Mutating an antibody Fv against a Methanocalculus HicA toxin

The target, a type II toxin-antitoxin system HicA family toxin from Methanocalculus: MKLSPVKAEKIIKILEETGFSCIRQKGSHIIMKHPDGRSIVIPDHQGEDLGRGIVRSIIRQAGLTREDFVNMLSK

The starting Fv: VH: QVQLKESGPGLVAPSQSLSITCTVSGLSLTYPIDNWVRQPPGKGLEWLGMIDEDDDEDYNSTLKSRLSISKDNSKSQIFLKMNSLQTIDDARYYCVRTSDSSTYLRYWGQGTLVTVSA VL: QAVVTQESALTTSPGETVTLTCRSSTGAVAPFNFANWVQEKPDHLFTGLIGATSNRVPGVPARFSGSLIGDKAALTITGAQTEDEAIYFCALLQNDLEVFGGGTKLTVL

Predicted starting complex, target first:
Amino acid sequence: MKLSPVKAEKIIKILEETGFSCIRQKGSHIIMKHPDGRSIVIPDHQGEDLGRGIVRSIIRQAGLTREDFVNMLSK
Amino acid sequence: QVQLKESGPGLVAPSQSLSITCTVSGLSLTYPIDNWVRQPPGKGLEWLGMIDEDDDEDYNSTLKSRLSISKDNSKSQIFLKMNSLQTIDDARYYCVRTSDSSTYLRYWGQGTLVTVSA
Amino acid sequence: QAVVTQESALTTSPGETVTLTCRSSTGAVAPFNFANWVQEKPDHLFTGLIGATSNRVPGVPARFSGSLIGDKAALTITGAQTEDEAIYFCALLQNDLEVFGGGTKLTVL
Repeated sequence: MKLSPVKAEKIIKILEETGFSCIRQKGSHIIMKHPDGRSIVIPDHQGEDLGRGIVRSIIRQAGLTREDFVNMLSK
Repeated sequence: QVQLKESGPGLVAPSQSLSITCTVSGLSLTYPIDNWVRQPPGKGLEWLGMIDEDDDEDYNSTLKSRLSISKDNSKSQIFLKMNSLQTIDDARYYCVRTSDSSTYLRYWGQGTLVTVSA
Repeated sequence: QAVVTQESALTTSPGETVTLTCRSSTGAVAPFNFANWVQEKPDHLFTGLIGATSNRVPGVPARFSGSLIGDKAALTITGAQTEDEAIYFCALLQNDLEVFGGGTKLTVL
């Protein structure tokens, strides 16, 4: 399955569903933390999609398979 | 240990196509991402593109129209094709594989030298 | 076009701490740039050191560490050794492209 650009708000929602919480927004950066100690920083450029490379890296950082991510996007 | 070995033509005529094969041996990786990187003589590194475990590809935008990356998992091979070579494409070409757990540029081949010459 | 800038050369001595930096022309380096550090030794021997800013590749000596310092990615070698003399490249993910810096030649005297 090919990745598409995705809005930051959808990524944030998916990360929340996997147990991450937004703990801080610093300018155009959103900082999310998981109880297991993982931290993911997301660029939030109002209204712009995150590119495929960033999305791919975030998915791997979150421990999601491509299939999991695509299924979560469609909800 | 993961080992990568590039095999390419060495010498290519201007305006012709380059094909390089990267053969991977050693331990099987669960989620490999394979990159192609080049180093022109006396210069730094330039990322060309990648192919991930789901056969999704990304390319250097300045070179995208001339590049194609593919793989054959049954042969443990990754392929780079580049069209319309000119002397500015002289470089040592590397395949680079990430580890299972990250986006690290961990495993590097020794590279294959490609010279574009009339 | 995005440019990644590194010091062209640094000199250190065995046992000293040295820090190499990696700056982006597009803004402050952040975790979503997934900084990688790679070592080049003769003859064209490349080895990955650090990925995702601070994650040391297994088998890399603990004296190598990665971080963000100010607006830059940084590679710190704590207690440099003579075998650390090499060229060090950083790579940043910027707009779906991996962009390498020009490399820093580290001399250990």

The site centred on a helical, arginine-rich target surface (Arg52, Arg56, Arg60, Arg66), flanked by Lys2 and by strand residues His29 and Val41 to Pro43. Acidic side chains of heavy-chain CDR-H2 faced the arginines, while the light chain lay against the strands and target Gly53, Ile54, Ser57 and Gln61. Numbering is sequential along each chain. All structures and binding changes were computed, and none was confirmed by measurement.

Light-chain Phe32→Ile scored far below the starting design. The phenyl ring had rested on target His29, Val41, Ile42 and Pro43, and the mutant had no reliable pose. A smaller, branched side chain probably could not cover this patch.

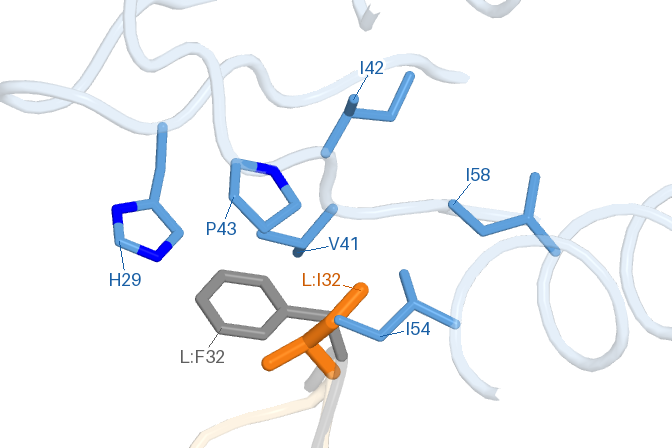
Light-chain Phe32→Ile by target His29, Val41, Ile42 and Pro43, with the old side chain gray, the new one orange and target residues blue. The close-ups each come from a single predicted structure, whose polar contacts are dashed; the text goes by what most predictions agree on, which may be fewer bonds.

Heavy-chain Asp56→Tyr + Ser102→Trp was expected to reduce affinity sharply. Asp56 had formed salt bridges with target Lys2, Arg52, Arg56 and Arg66 and a hydrogen bond to the Leu3 backbone, whereas Ser102 only grazed Arg60. The mutant could not be placed with confidence. Lost charge was a plausible cause, though the pair did not separate it from added bulk.

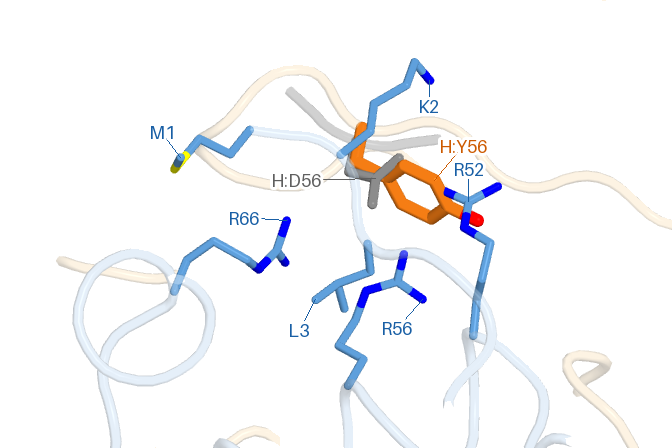
Heavy-chain Asp56→Tyr, laid onto the earlier pose, with target Lys2, Leu3, Arg52, Arg56 and Arg66.

Heavy-chain Thr103→Val left computed binding about level and was not kept. Threonine had brushed target Ser57 and valine made no lasting contact, so the hydroxyl appeared to contribute little.

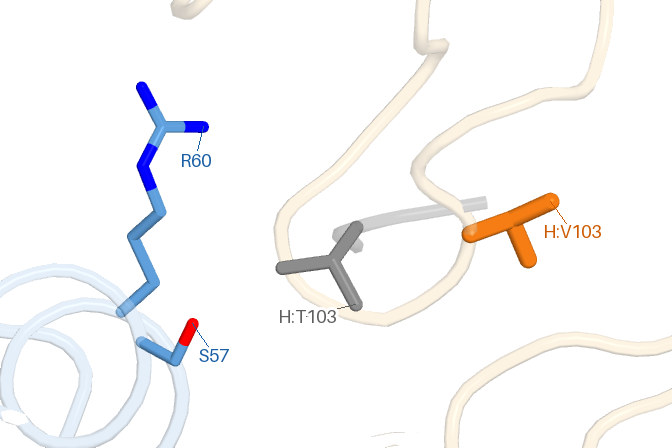
Heavy-chain Thr103→Val with target Ser57 and Arg60.

Heavy-chain Asp58→Glu came out ahead in the prediction and became the current lead. The longer acid kept the salt bridge to target Arg52 but lost that to Arg56, while the backbone of heavy-chain Ser99 gained a hydrogen bond to target Arg60. A small resettling of the loops may have helped, since the local contacts did not explain the gain.

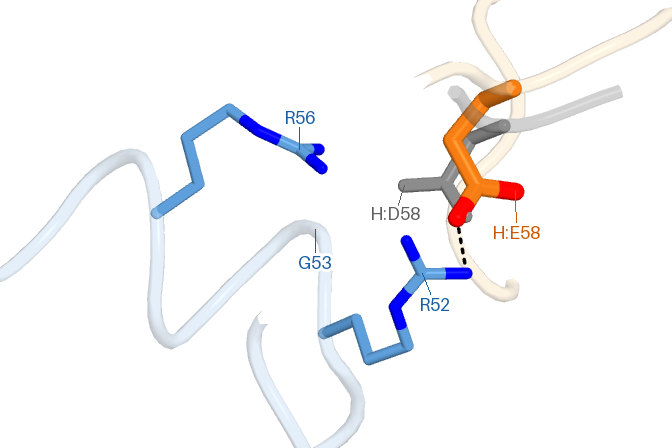
Heavy-chain Asp58→Glu with target Arg52, Gly53 and Arg56.

With heavy-chain Asp52→Glu + Ser99→Gln, the modelled interface deteriorated severely. Asp52 had bridged target Arg56 and Arg66, Ser99 had bonded to Arg60 through its backbone, and no dependable pose remained. Both mutations preserved charge but added length, so either might have crowded the site.

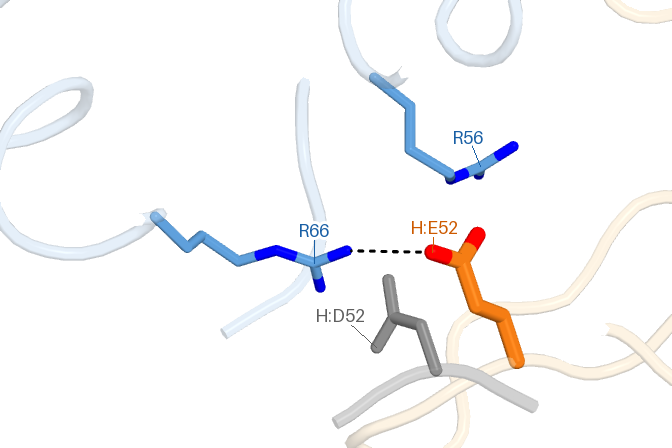
Heavy-chain Asp52→Glu with target Arg56 and Arg66.

Heavy-chain Asp54→Tyr + light-chain Phe34→Tyr was expected to enhance affinity greatly, and both were carried into the current lead. Tyr54 still lay against target Arg66 but exchanged the salt bridge for a hydrogen bond to its backbone. Tyr34 retained the packing on target Ser57 and Gln61 and added a hydrogen bond to Gln61. Heavy-chain Glu58 also reached target Arg56, while light-chain Asp96 left target Gly51. Each tyrosine combined a packing surface with a polar tip, but neither could be credited alone.

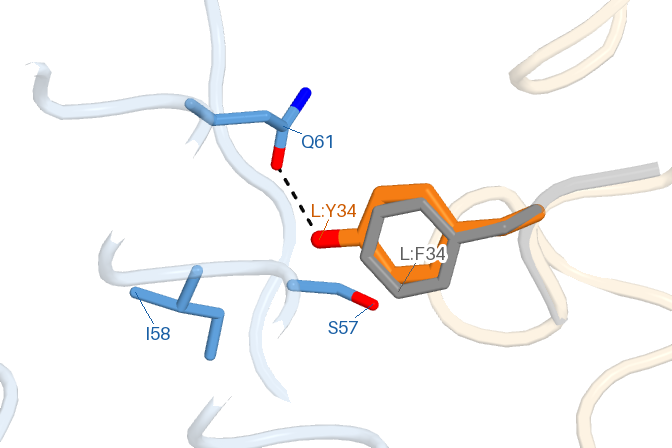
Light-chain Phe34→Tyr with target Ser57, Ile58 and Gln61.

Computed binding went down steeply with light-chain Leu93→Asp. Leucine had packed against target Gly53 and Ile54, whereas aspartate hardly reached them or Ser57, and heavy-chain Ile33 lost contact with target Arg56. This nonpolar spot probably offered nothing to repay stripping water from a carboxylate.

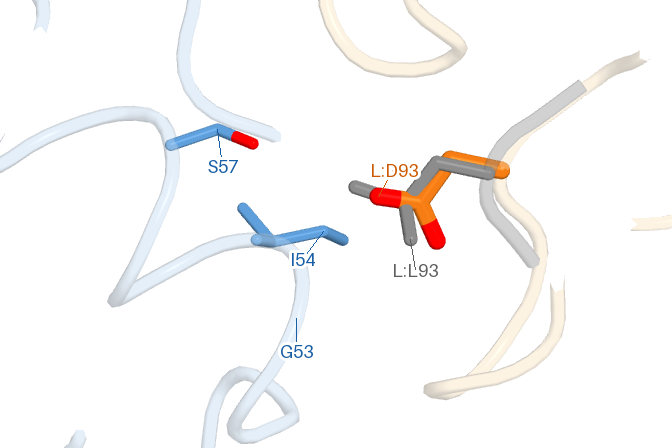
Light-chain Leu93→Asp with target Gly53, Ile54 and Ser57.

Heavy-chain Ser101→Gly + light-chain Tyr34→Arg scored below the current lead. Glycine, like serine, only skimmed target Arg60. Arg34 hydrogen-bonded to target Ser57 and Gln61 but gave up the ring's packing on Ser57. Light-chain Asn95 picked up target Gly51, and heavy-chain Ile33 lost target Arg56. Extra positive charge near a basic surface, or a looser CDR-H3, could have been responsible.

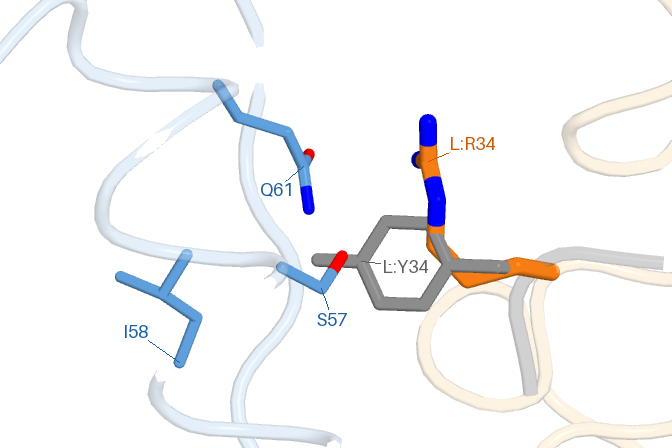
Light-chain Tyr34→Arg with target Ser57, Ile58 and Gln61.

Heavy-chain Ser101→Ile came out far behind in the prediction. Isoleucine packed on target Arg60 where serine had scarcely touched it, but heavy-chain Tyr31 and Ile33 lost their hold on that arginine, and the heavy-chain Glu57 backbone lost its hydrogen bond to target Arg52. The branched side chain seemed to make its contact by displacing others.

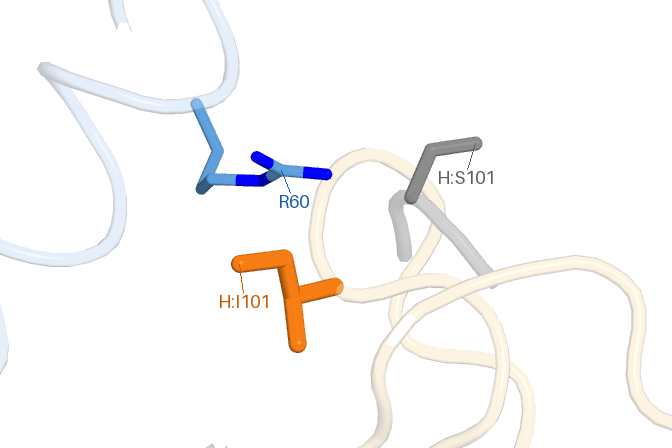
Heavy-chain Ser101→Ile with target Arg60, the old binder laid onto the new pose.

Heavy-chain Glu53→Trp made little difference to predicted affinity and was set aside. The salt bridge to target Arg60 vanished, and tryptophan found no stable partner. Heavy-chain Thr98 gained a hydrogen bond to that arginine and light-chain Asp96 packed on target Gly51 and Gly53, perhaps compensating.

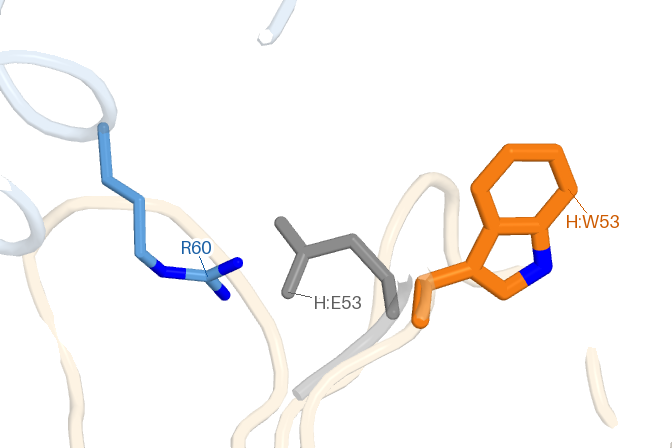
Heavy-chain Glu53→Trp with target Arg60.

Heavy-chain Asp56→Tyr, this time alone, scored far below the current lead. The salt bridges to target Arg52, Arg56 and Arg66 and the contacts with Lys2 and Leu3 gave way to packing on Arg56 in a different pose. This mutation was thus damaging without Trp102, suggesting that the small acid anchored the Fv among the positive charges.

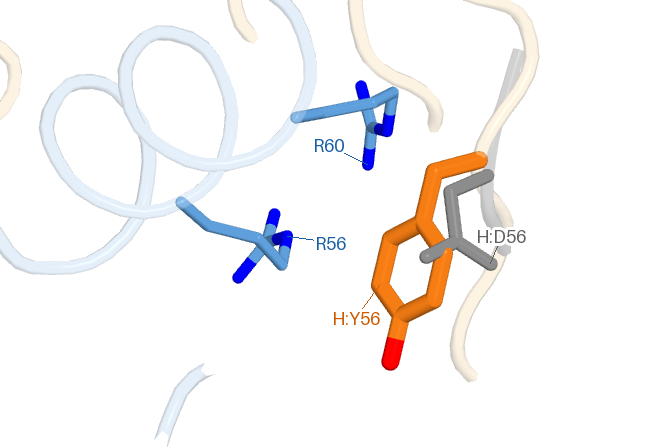
Heavy-chain Asp56→Tyr with target Arg56 and Arg60, the old binder laid onto the new pose.

The modelled interface improved with heavy-chain Ser101→Pro, which joined the current lead. In place of serine's glancing contact, proline packed on target Arg56, Ser57 and Arg60, and its backbone hydrogen-bonded to Ser57. Around target Arg60, heavy-chain Asp100 gained a salt bridge, Ser102 gained packing, Tyr31 traded its backbone hydrogen bond for packing, and Ile33 lost contact. Light-chain Asp96 lost its bond to the target Gly53 backbone. Given the isoleucine result, proline's compact shape and backbone restraint probably mattered more than hydrophobicity.

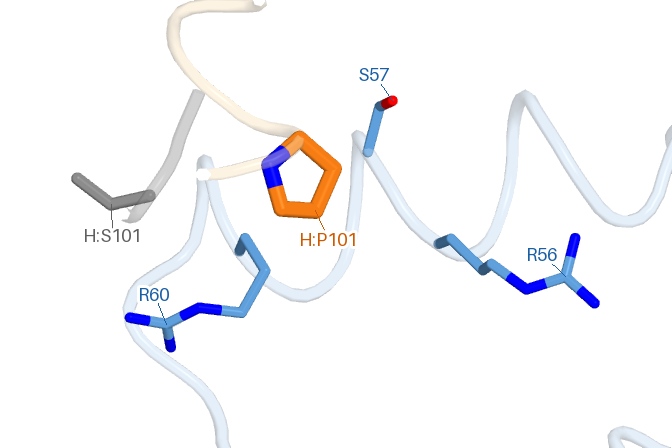
Heavy-chain Ser101→Pro with target Arg56, Ser57 and Arg60, the old binder laid onto the new pose.

For heavy-chain Tyr31→His + Glu58→Phe, computed binding fell heavily. Histidine did not maintain tyrosine's packing on target Arg60, and phenylalanine lay against Arg52 and Arg56 without glutamate's salt bridges. Heavy-chain Asp56 lost its bridge to target Arg56, Pro101 its packing there, and Asp100 its bridge to Arg60. New backbone-mediated hydrogen bonds from light-chain Phe32 and Asp96 to target Ser57 and Gly53, respectively, did not make up for this. The arginine network appeared to unravel, through either mutation or both.

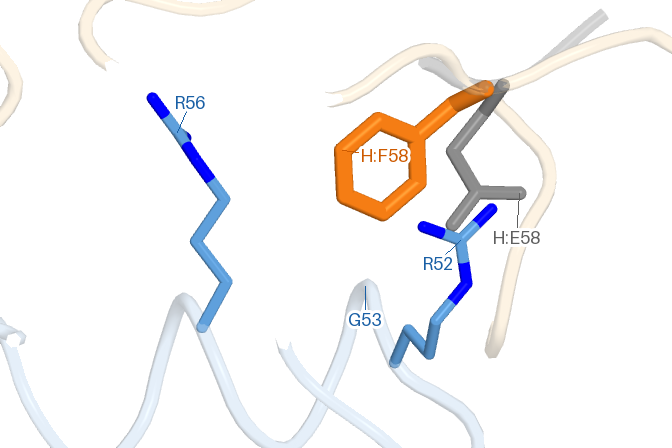
Heavy-chain Glu58→Phe with target Arg52, Gly53 and Arg56.

Light-chain Phe32→Tyr scored about even with the current lead and was not adopted. The ring still covered target His29, Val41, Ile42, Pro43 and Ile54, and the hydroxyl added a hydrogen bond to His29. Together with the isoleucine mutant, this pointed to the aromatic ring as the useful feature.

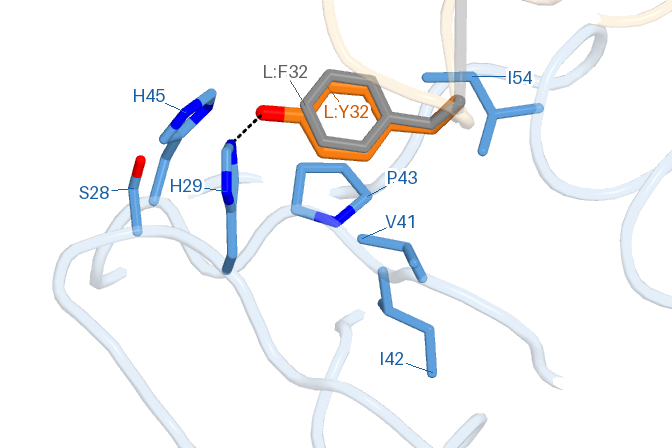
Light-chain Phe32→Tyr with target His29, Val41, Ile42, Pro43 and Ile54.

Predicted affinity held steady with heavy-chain Ser99→Thr, so serine stayed. Neither residue had a persistent target contact in this background, and a new salt bridge between light-chain Asp96 and target Arg52 brought no clear benefit.

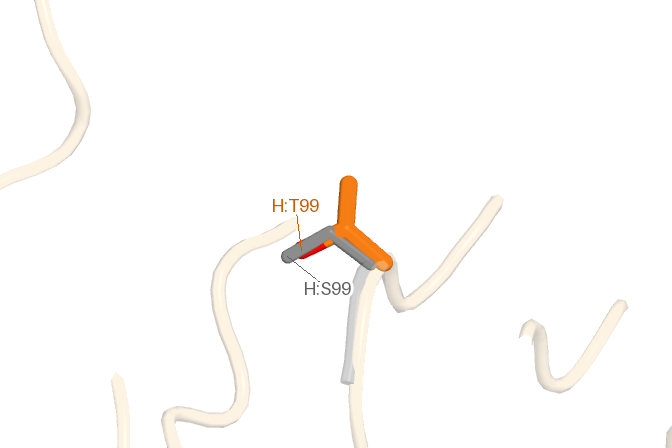
Heavy-chain Ser99→Thr, with no target residue close enough to be drawn.

The reversion heavy-chain Glu58→Asp came out roughly level in the prediction, and glutamate was retained. Aspartate kept the salt bridges to target Arg52 and Arg56 but not the packing against them. The earlier advantage of the longer acid therefore seemed to depend on its surroundings.

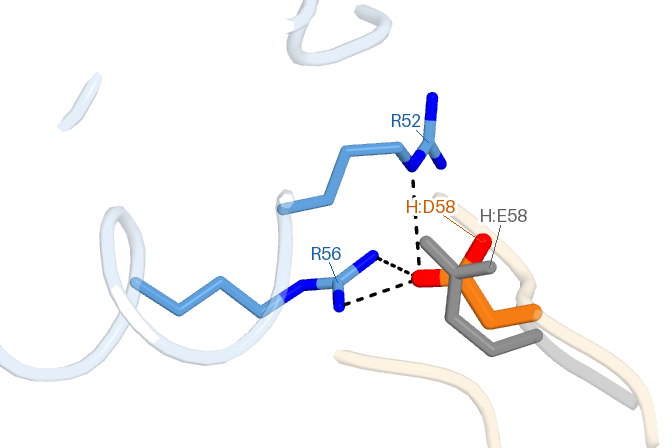
Heavy-chain Glu58→Asp with target Arg52 and Arg56.

The best design carried heavy-chain Asp54→Tyr + Asp58→Glu + Ser101→Pro and light-chain Phe34→Tyr. It was predicted to bind far better than the starting Fv, with a confidently modelled interface.

Its sequence: VH: QVQLKESGPGLVAPSQSLSITCTVSGLSLTYPIDNWVRQPPGKGLEWLGMIDEYDDEEYNSTLKSRLSISKDNSKSQIFLKMNSLQTIDDARYYCVRTSDPSTYLRYWGQGTLVTVSA VL: QAVVTQESALTTSPGETVTLTCRSSTGAVAPFNYANWVQEKPDHLFTGLIGATSNRVPGVPARFSGSLIGDKAALTITGAQTEDEAIYFCALLQNDLEVFGGGTKLTVL

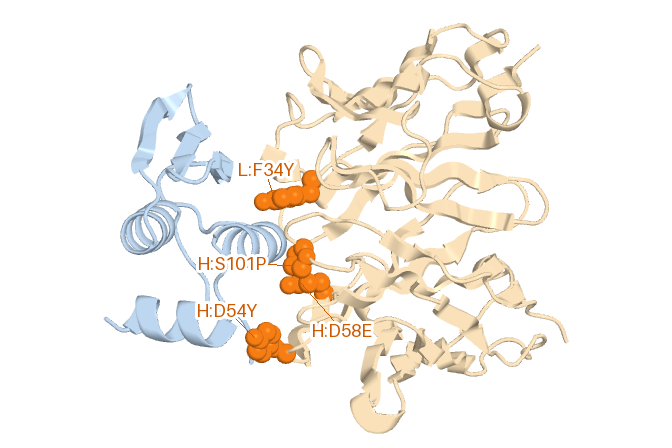
The final complex, with the target pale blue, the binder pale orange and the side chains that differ from the start as orange spheres.

The predictions favored an acidic core facing target Arg52, Arg56 and Arg66: aspartate at heavy-chain 56, either acid at 58, and aspartate at 52, although that position was changed only in a pair. Beside this core they favored heavy-chain Pro101 against target Arg56, Ser57 and Arg60, with Tyr31 and Asp100 also holding Arg60. Tyrosines at heavy-chain 54 and light-chain 34 were favored together, packing and hydrogen-bonding at target Arg66 and Glu67 and at Gln61, respectively. The less polar flank called for an aromatic ring at light-chain 32 over the target strands and a nonpolar side chain such as leucine at light-chain 93 over target Gly53 and Ile54.

The models argued against aromatics in place of the core acids, most clearly at heavy-chain 56, and against isoleucine at heavy-chain 101 or light-chain 32 and an acid at light-chain 93. Arginine at light-chain 34 was suspect but never tested alone. Extra contacts offered little predicted benefit when they came at the expense of those already holding the target's arginines.